# Minibinder substitutions against a Natrialbaceae histidine kinase

The target was a histidine kinase from Natrialbaceae.

Target sequence: MPSHSVLLVEDSEFITEHVSTALESSHGFEVNAVTTGEATRTALADDAQSFDCIVSSYELPDETGIDLAASLDDASVPFVLFTGNPLEPLVDEALSAGVSAFVSKSTHATGEMNVFANRIRLAIEAHGN

Starting binder sequence: SYYEIKKITEKYVERIFKLGEAKGSFLRRKFKELVEELRNLGYEIDEKELKDLFLKIVMKYYR

The predicted pose of the binder on its target:
Amino acid sequence: MPSHSVLLVEDSEFITEHVSTALESSHGFEVNAVTTGEATRTALADDAQSFDCIVSSYELPDETGIDLAASLDDASVPFVLFTGNPLEPLVDEALSAGVSAFVSKSTHATGEMNVFANRIRLAIEAHGN
Amino acid sequence: SYYEIKKITEKYVERIFKLGEAKGSFLRRKFKELVEELRNLGYEIDEKELKDLFLKIVMKYYR
């Protein structure tokens, strides 16, 4: 089965290790991580790298994940927001910025992360990747 | 017991957020401090299970 490549944007190496272990070992994803919005844009601009999905936390050191998504609105790569309990206005703002799906940190980033993995796969399939 | 460990962990996480000590870059250190506190109180700790619990609770505080 072909491996899907995920670009994970998360400031905490402890959270990155936690999420990457589950997505890689339980769901066969290839996960590469960066810690900032600027590093995300650099990685996406690198012709030697190809990603099927971006998964970004909301709170990054340099910007929000919604602002990051808006800066990428012409990108062909689906964007999944990895956030806590988003409020209704935040969800509407995120969708307007081009966010394809949401993953709850408090609910979906535990155990084997089956819902998390399924939302990534669905986002990829919807974009034709 | 698991219930006691969960209650202590919940209070610990609440405290580190109130004190501004829960930045993402600090979480591994804060987790290790929690492990030591629980061991000093006499609990048997499975670090893999505690890590999952700790991060589950931490992630409730992030947006």

All structures and effects on binding described here were computed by a predictive model, and none were measured.

## 1. D52→L/M59→N

The starting design served as the first template. In its helix 3, D52 hydrogen-bonded to the backbone of target G111, and M59 lay against target I15, K105 and A109. The candidate carrying D52→L/M59→N ranked far lower and was dropped. It could not be placed reliably on the target. Losing the hydrogen bond or putting a short polar amide in methionine's place could each be responsible, and the pair did not separate them.

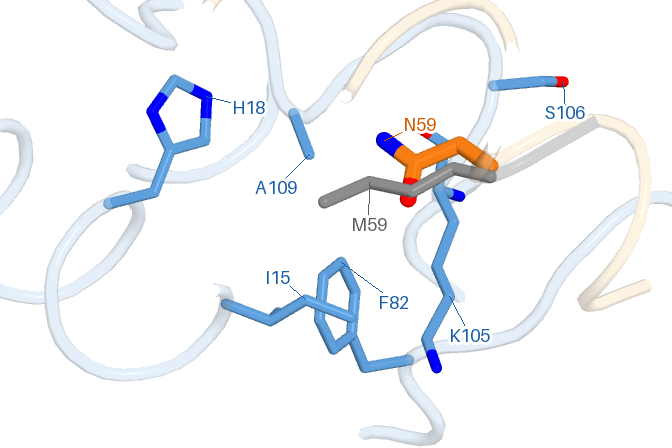
M59→N, with the candidate overlaid on the template's pose, showing the old side chain in gray, the new one in orange and target I15, H18, F82, K105, S106 and A109 in blue. Here and below, any dashes link polar atoms that lie close in one sampled model; only those that persist from model to model count as bonds in the text.

## 2. D52→E

D52→E added one methylene to the acidic side chain that bonded to the backbone of target G111. This candidate ranked far higher and became the template. E52 only grazed target H18, T110 and G111, and binder K60 lost its contact with target S106. These contacts did not explain so large a gain.

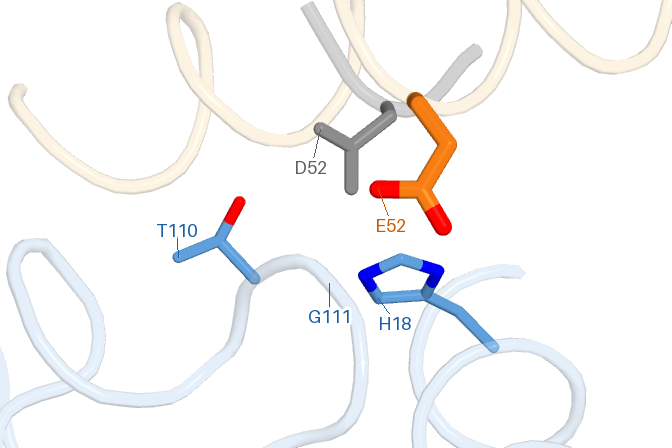
D52→E beside target H18, T110 and G111.

## 3. Y62→M

In the binder's C-terminal loop, Y62 rested on target I15 and shared a backbone hydrogen bond with target N85. With Y62→M the design ranked higher, and the substitution was carried forward. M62 kept the I15 contact without the backbone bond, while binder R63 gained a contact with target N85. A slimmer, more flexible side chain may have let the end of the chain settle more easily.

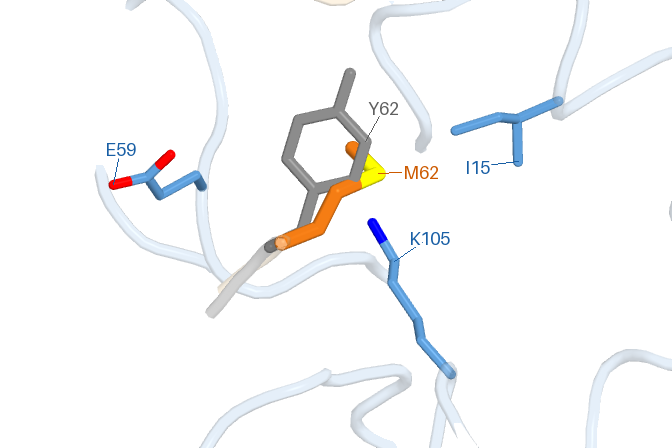
Y62→M with target I15, E59 and K105.

## 4. L55→V

L55→V shortened a helix 3 side chain that lay against target F14 and H18. The result ranked far lower, so leucine stayed. V55 still touched both residues, and binder M59 gained target F82. However, binder E52 lost the hydrogen bond to the target G111 backbone that it made in this template, and binder R63 lost its contact with target N85. Valine's shorter, β-branched shape probably changed how the helix sat.

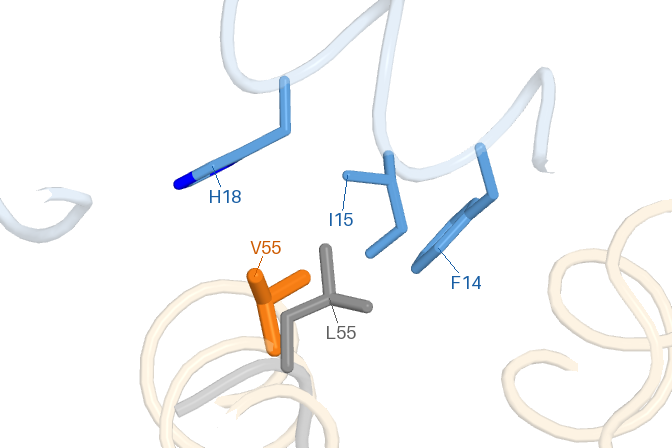
L55→V next to target F14, I15 and H18.

## 5. R63→W

The binder's last residue, R63, formed a salt bridge with target E59, leaned on E59 and N85, and hydrogen-bonded through its backbone to target T83 and G84. R63→W ranked lower than the template and was not kept. Tryptophan lay against target Y58, E59 and N85 but made none of those polar bonds. Aromatic packing apparently did not make up for them.

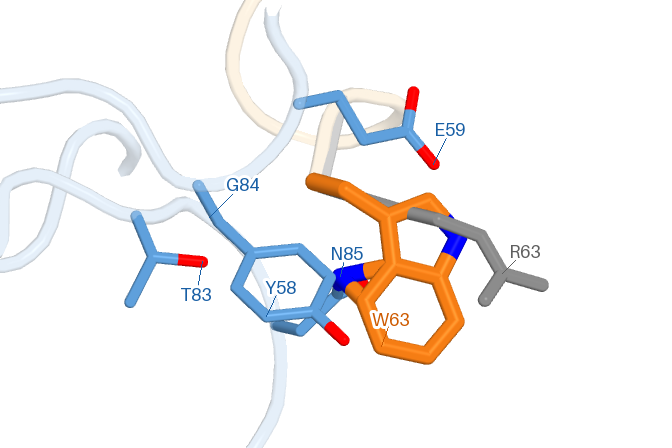
R63→W among target Y58, E59, T83, G84 and N85.

## 6. L27→A

L27, in helix 2, was in contact with target F14 and I15. Trimming it with L27→A gave a candidate that ranked far lower, leaving the template unchanged. No dependable bound arrangement was predicted. A methyl group was probably too small to cover these hydrophobic target side chains.

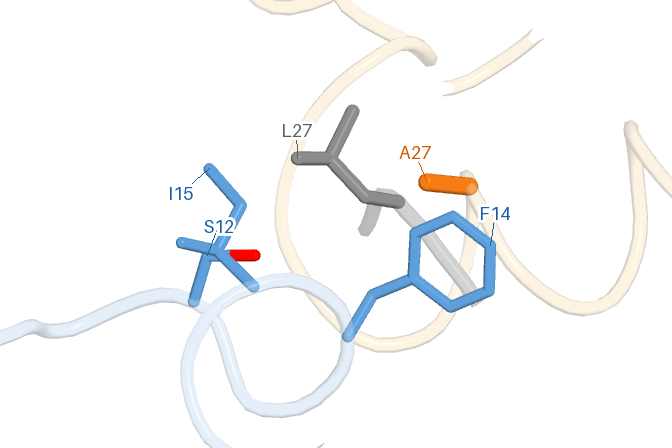
L27→A with target S12, F14 and I15.

## 7. F31→L

F31→L exchanged the helix 2 ring that touched target F14 for an aliphatic side chain. The candidate ranked far lower and was set aside. Its position on the target was uncertain. Since leucine is also hydrophobic, the result suggested that the size or flat face of the ring mattered.

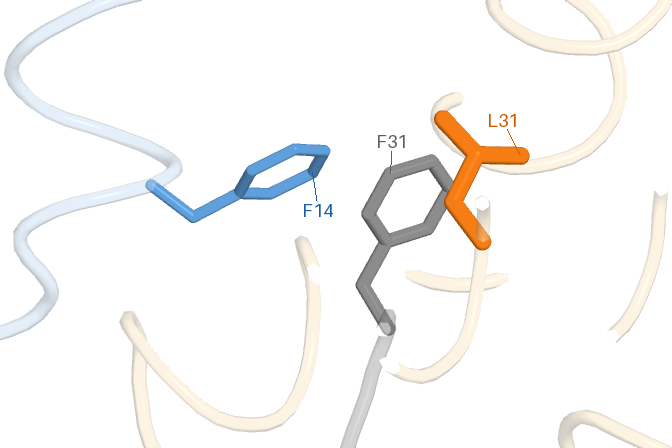
F31→L beside target F14.

## 8. S25→A/K51→H

S25 in helix 2 only brushed target D11, whereas K51 in helix 3 lay along target F14 and formed a salt bridge with target E17. Together, S25→A/K51→H ranked far lower, and neither was retained. The model gave no trustworthy complex. Histidine lacks lysine's reach and is mostly uncharged, which offered one explanation, but an effect of S25→A could not be excluded.

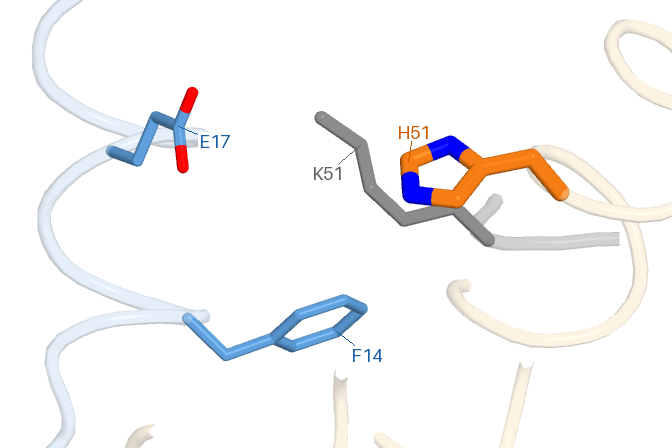
K51→H with target F14 and E17.

## 9. E52→W

E52→W put an indole in place of the carboxylate that hydrogen-bonded to the backbone of target G111. It ranked far lower, and glutamate remained. W52 leaned on target H18 and made no bond to G111. The site seemed to suit a flexible hydrogen-bond acceptor better than a bulky ring.

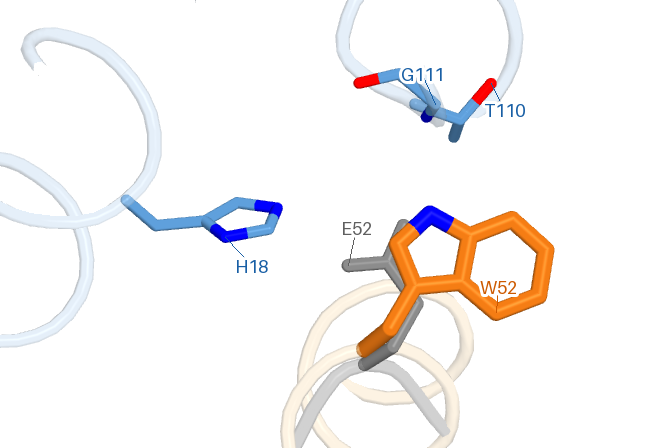
E52→W near target H18, T110 and G111.

## 10. M62→Q

M62 in the terminal loop touched target I15, and M62→Q introduced a polar side chain of similar length. The candidate ranked about level with the template, which kept methionine. Q62 traded the I15 contact for a hydrogen bond to target K105, and binder K60 regained target S106. The gains and the loss may have roughly cancelled, suggesting that a flexible side chain here could be polar or nonpolar.

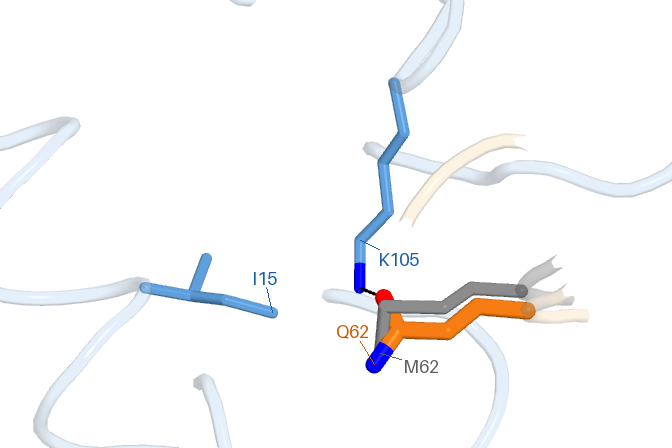
M62→Q with target I15 and K105.

## 11. L27→Y

L27→Y enlarged the helix 2 residue that sat against target F14 and I15. This design ranked far lower and was discarded. It had no reliable placement from which to read contacts. Taken with the alanine result, this pointed to a site with a narrow size preference, where tyrosine's rigid ring and hydroxyl were hard to accommodate.

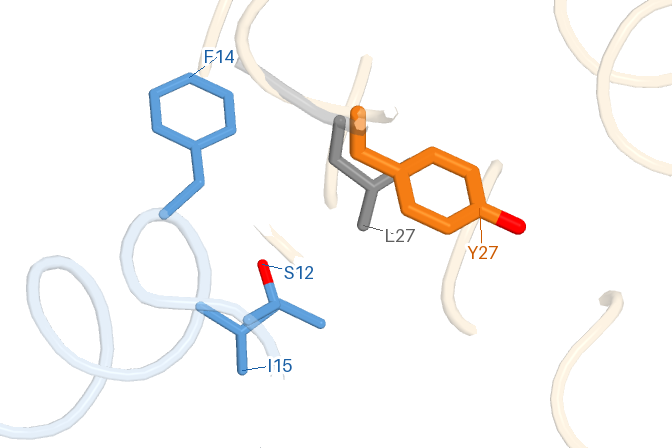
L27→Y, with the candidate overlaid on the template's pose, near target S12, F14 and I15.

## 12. Y12→K/E21→L

Neither binder Y12, in helix 1, nor binder E21, in a loop, had a consistent contact with the target. The Y12→K/E21→L candidate ranked higher and took over as the template.

The new residues made no lasting target contact either. Binder G24, however, exchanged its backbone hydrogen bond to target S12 for bonds to target D11 and E13, and binder M62 gained target K105. The effect was probably indirect, through the shape of the loop or a more positive binder facing an acidic patch. Neither substitution could be credited individually.

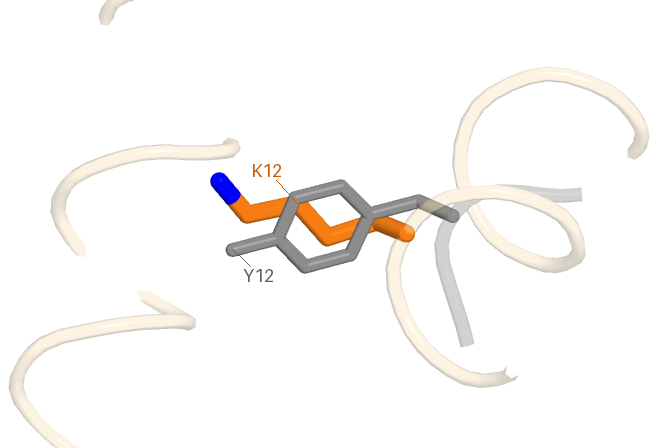
Y12→K, with no target residue near enough to be drawn.

## 13. L27→Y/R63→H

In the new template, binder L27 still lay on target F14 and I15, and binder R63 rested against target E59. L27→Y/R63→H ranked far lower and was not adopted. The bound arrangement was too uncertain to interpret. Tyrosine at 27 had been enough to cause a similar drop in the previous template, so the histidine's share was unknown.

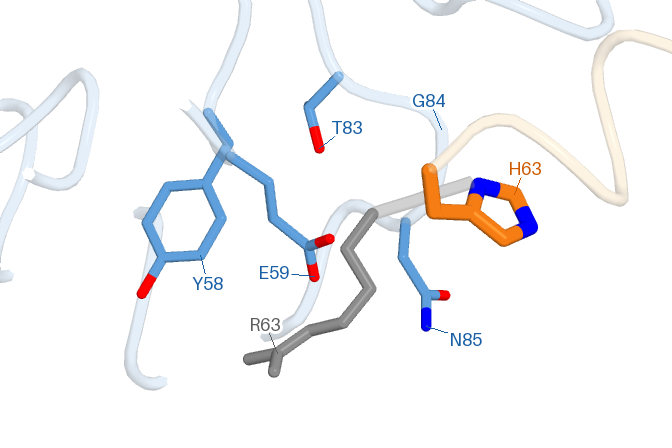
R63→H with target Y58, E59, T83, G84 and N85.

## 14. F31→L/R63→H

F31→L/R63→H changed both the ring touching target F14 and the arginine touching target E59. The template stayed in place, as this candidate ranked far lower. Again the model found no convincing position for the binder. F31→L alone had behaved the same way, so loss of the ring may have sufficed, and little could be learned about histidine at 63.

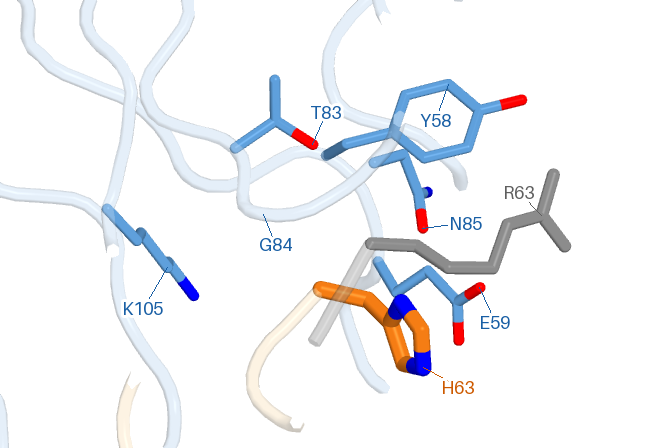
R63→H near target Y58, E59, T83, G84, N85 and K105.

## 15. L27→Y

L27→Y was applied alone to the template carrying K12 and L21, replacing the leucine against target F14 and I15. It ranked far lower and was dropped. The complex was once more poorly defined. The apparent mismatch of tyrosine therefore persisted in this background, with no need for a change at 63.

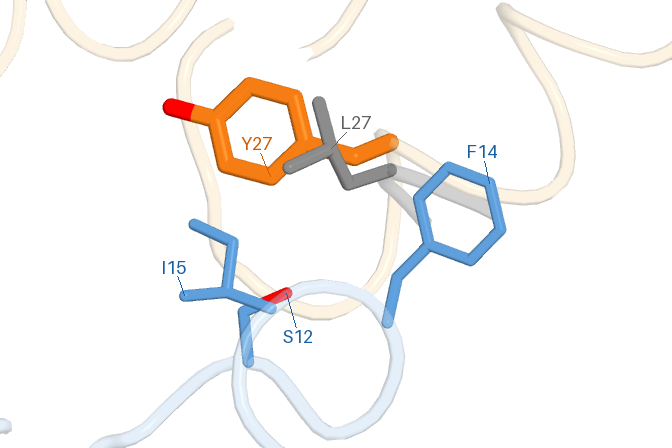
L27→Y beside target S12, F14 and I15.

## 16. K7→E/R63→P

K7 in helix 1 had no regular target partner, while R63 touched target E59. With K7→E/R63→P, the design ranked far lower, and both original residues were kept. E7 also lacked a steady contact, P63 still touched E59, and binder K51 regained its salt bridge with target E17, so the contacts did not account for the drop. Proline's restricted backbone, or the shift toward negative charge from both substitutions, may have contributed.

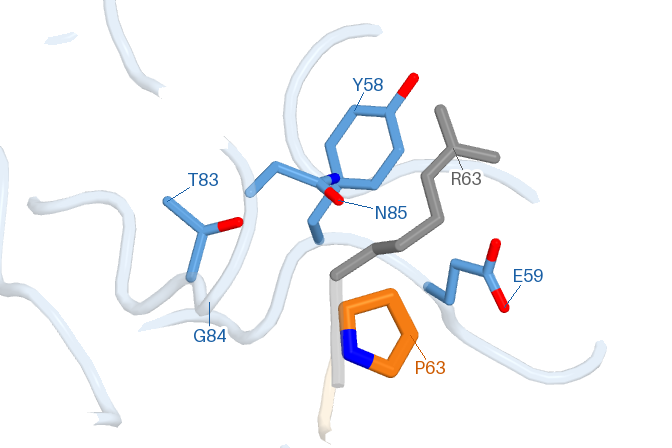
R63→P with target Y58, E59, T83, G84 and N85.

## 17. F31→W

F31→W placed a larger aromatic group at the helix 2 position that met target F14. The candidate ranked far lower, and phenylalanine stayed. W31 still touched F14, so no lost contact explained the result. Given that leucine also fared poorly, the site probably depended on the particular shape of a phenyl ring.

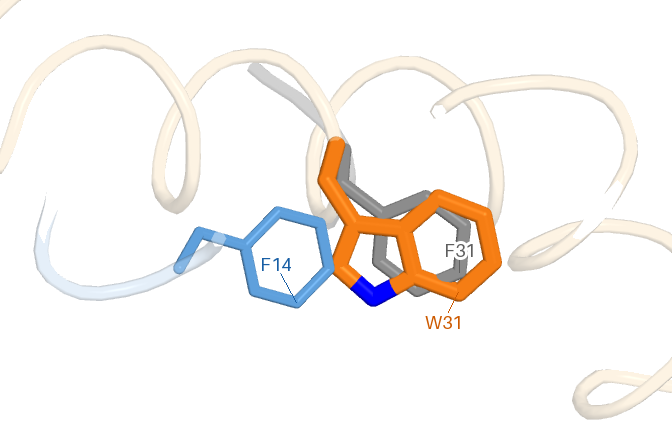
F31→W next to target F14.

## 18. L55→E

L55 in helix 3 lay against target F14 and H18. L55→E, which made this position acidic, ranked far lower and was not carried forward. No credible binding geometry emerged. Burying a carboxylate against F14 would be expected to be costly, and together with the valine result this suggested a need for both leucine's reach and its nonpolar surface.

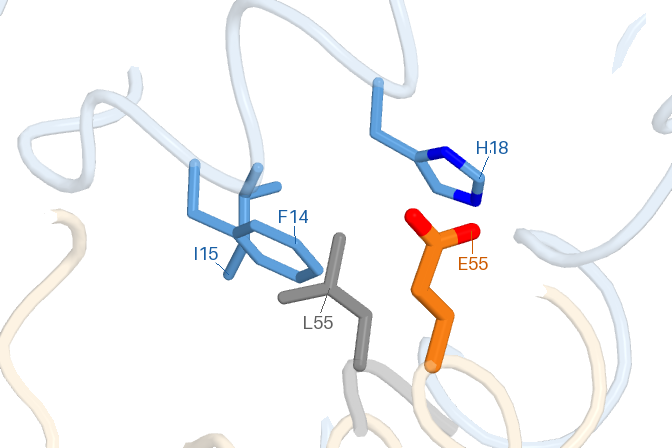
L55→E with target F14, I15 and H18.

## 19. G24→K

G24, in the loop before helix 2, used its backbone to hydrogen-bond to target D11 and E13. Adding a side chain through G24→K produced a candidate that ranked far lower, so glycine was retained.

K24 formed salt bridges with target E10 and D11, touched D11 and S12, and hydrogen-bonded to S12 and the E59 backbone, but it also lay near the like charge of target K105. Binder K51 gained a salt bridge with target E17, and the binder's R63 backbone bonded to K105, while M62 lost its K105 contact. The new interactions apparently did not compensate for the repulsion or for losing the close backbone pairing that glycine allowed.

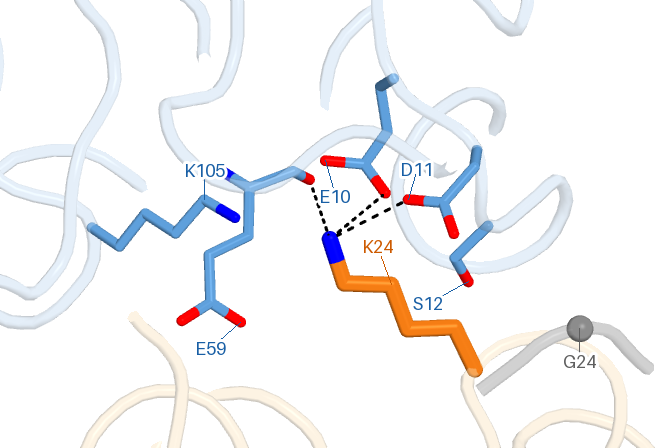
G24→K, with the template overlaid on the candidate's pose, among target E10, D11, S12, E59 and K105.

## The final design and what the predictions favored

Candidate 12 was the best design overall. It carried Y12→K/E21→L/D52→E/Y62→M and ranked far higher than the starting design, with a confidently predicted interface.

Final binder sequence: SYYEIKKITEKKVERIFKLGLAKGSFLRRKFKELVEELRNLGYEIDEKELKELFLKIVMKYMR

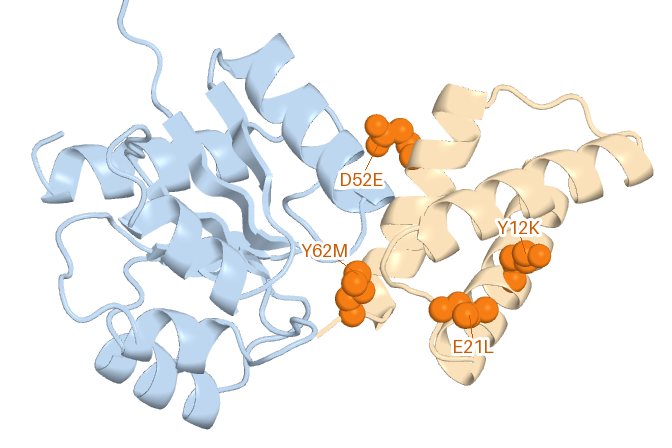
The whole final complex, with the target in pale blue, the binder in pale orange and the side chains that differ from the start as orange spheres.

The predictions favored a closely fitted hydrophobic surface around target F14, I15 and H18, with leucine at binder positions 27 and 55 and phenylalanine at 31. Every replacement tried at these positions ranked far lower, even those that preserved the contact. Binder F54 also lay on F14, R28 touched F14 and formed salt bridges with target E13 and E17, and K56 touched target T110, but none was varied. Binder K51, on F14, and M59, on target I15, K105 and A109, were changed only in pairs, so their individual requirements remained uncertain.

Around this core, the predictions favored glycine at binder position 24 for backbone bonding to target D11 and E13, glutamate at 52 near the target G111 backbone, a flexible methionine or glutamine at 62, and arginine at 63 beside target E59. Lysine at 12 with leucine at 21 helped as a pair from outside the interface. The predictions argued against resizing the core side chains, placing an acid at 55, using tryptophan at 52 or 63, and giving up the loop glycine for a lysine, even with the salt bridges it added.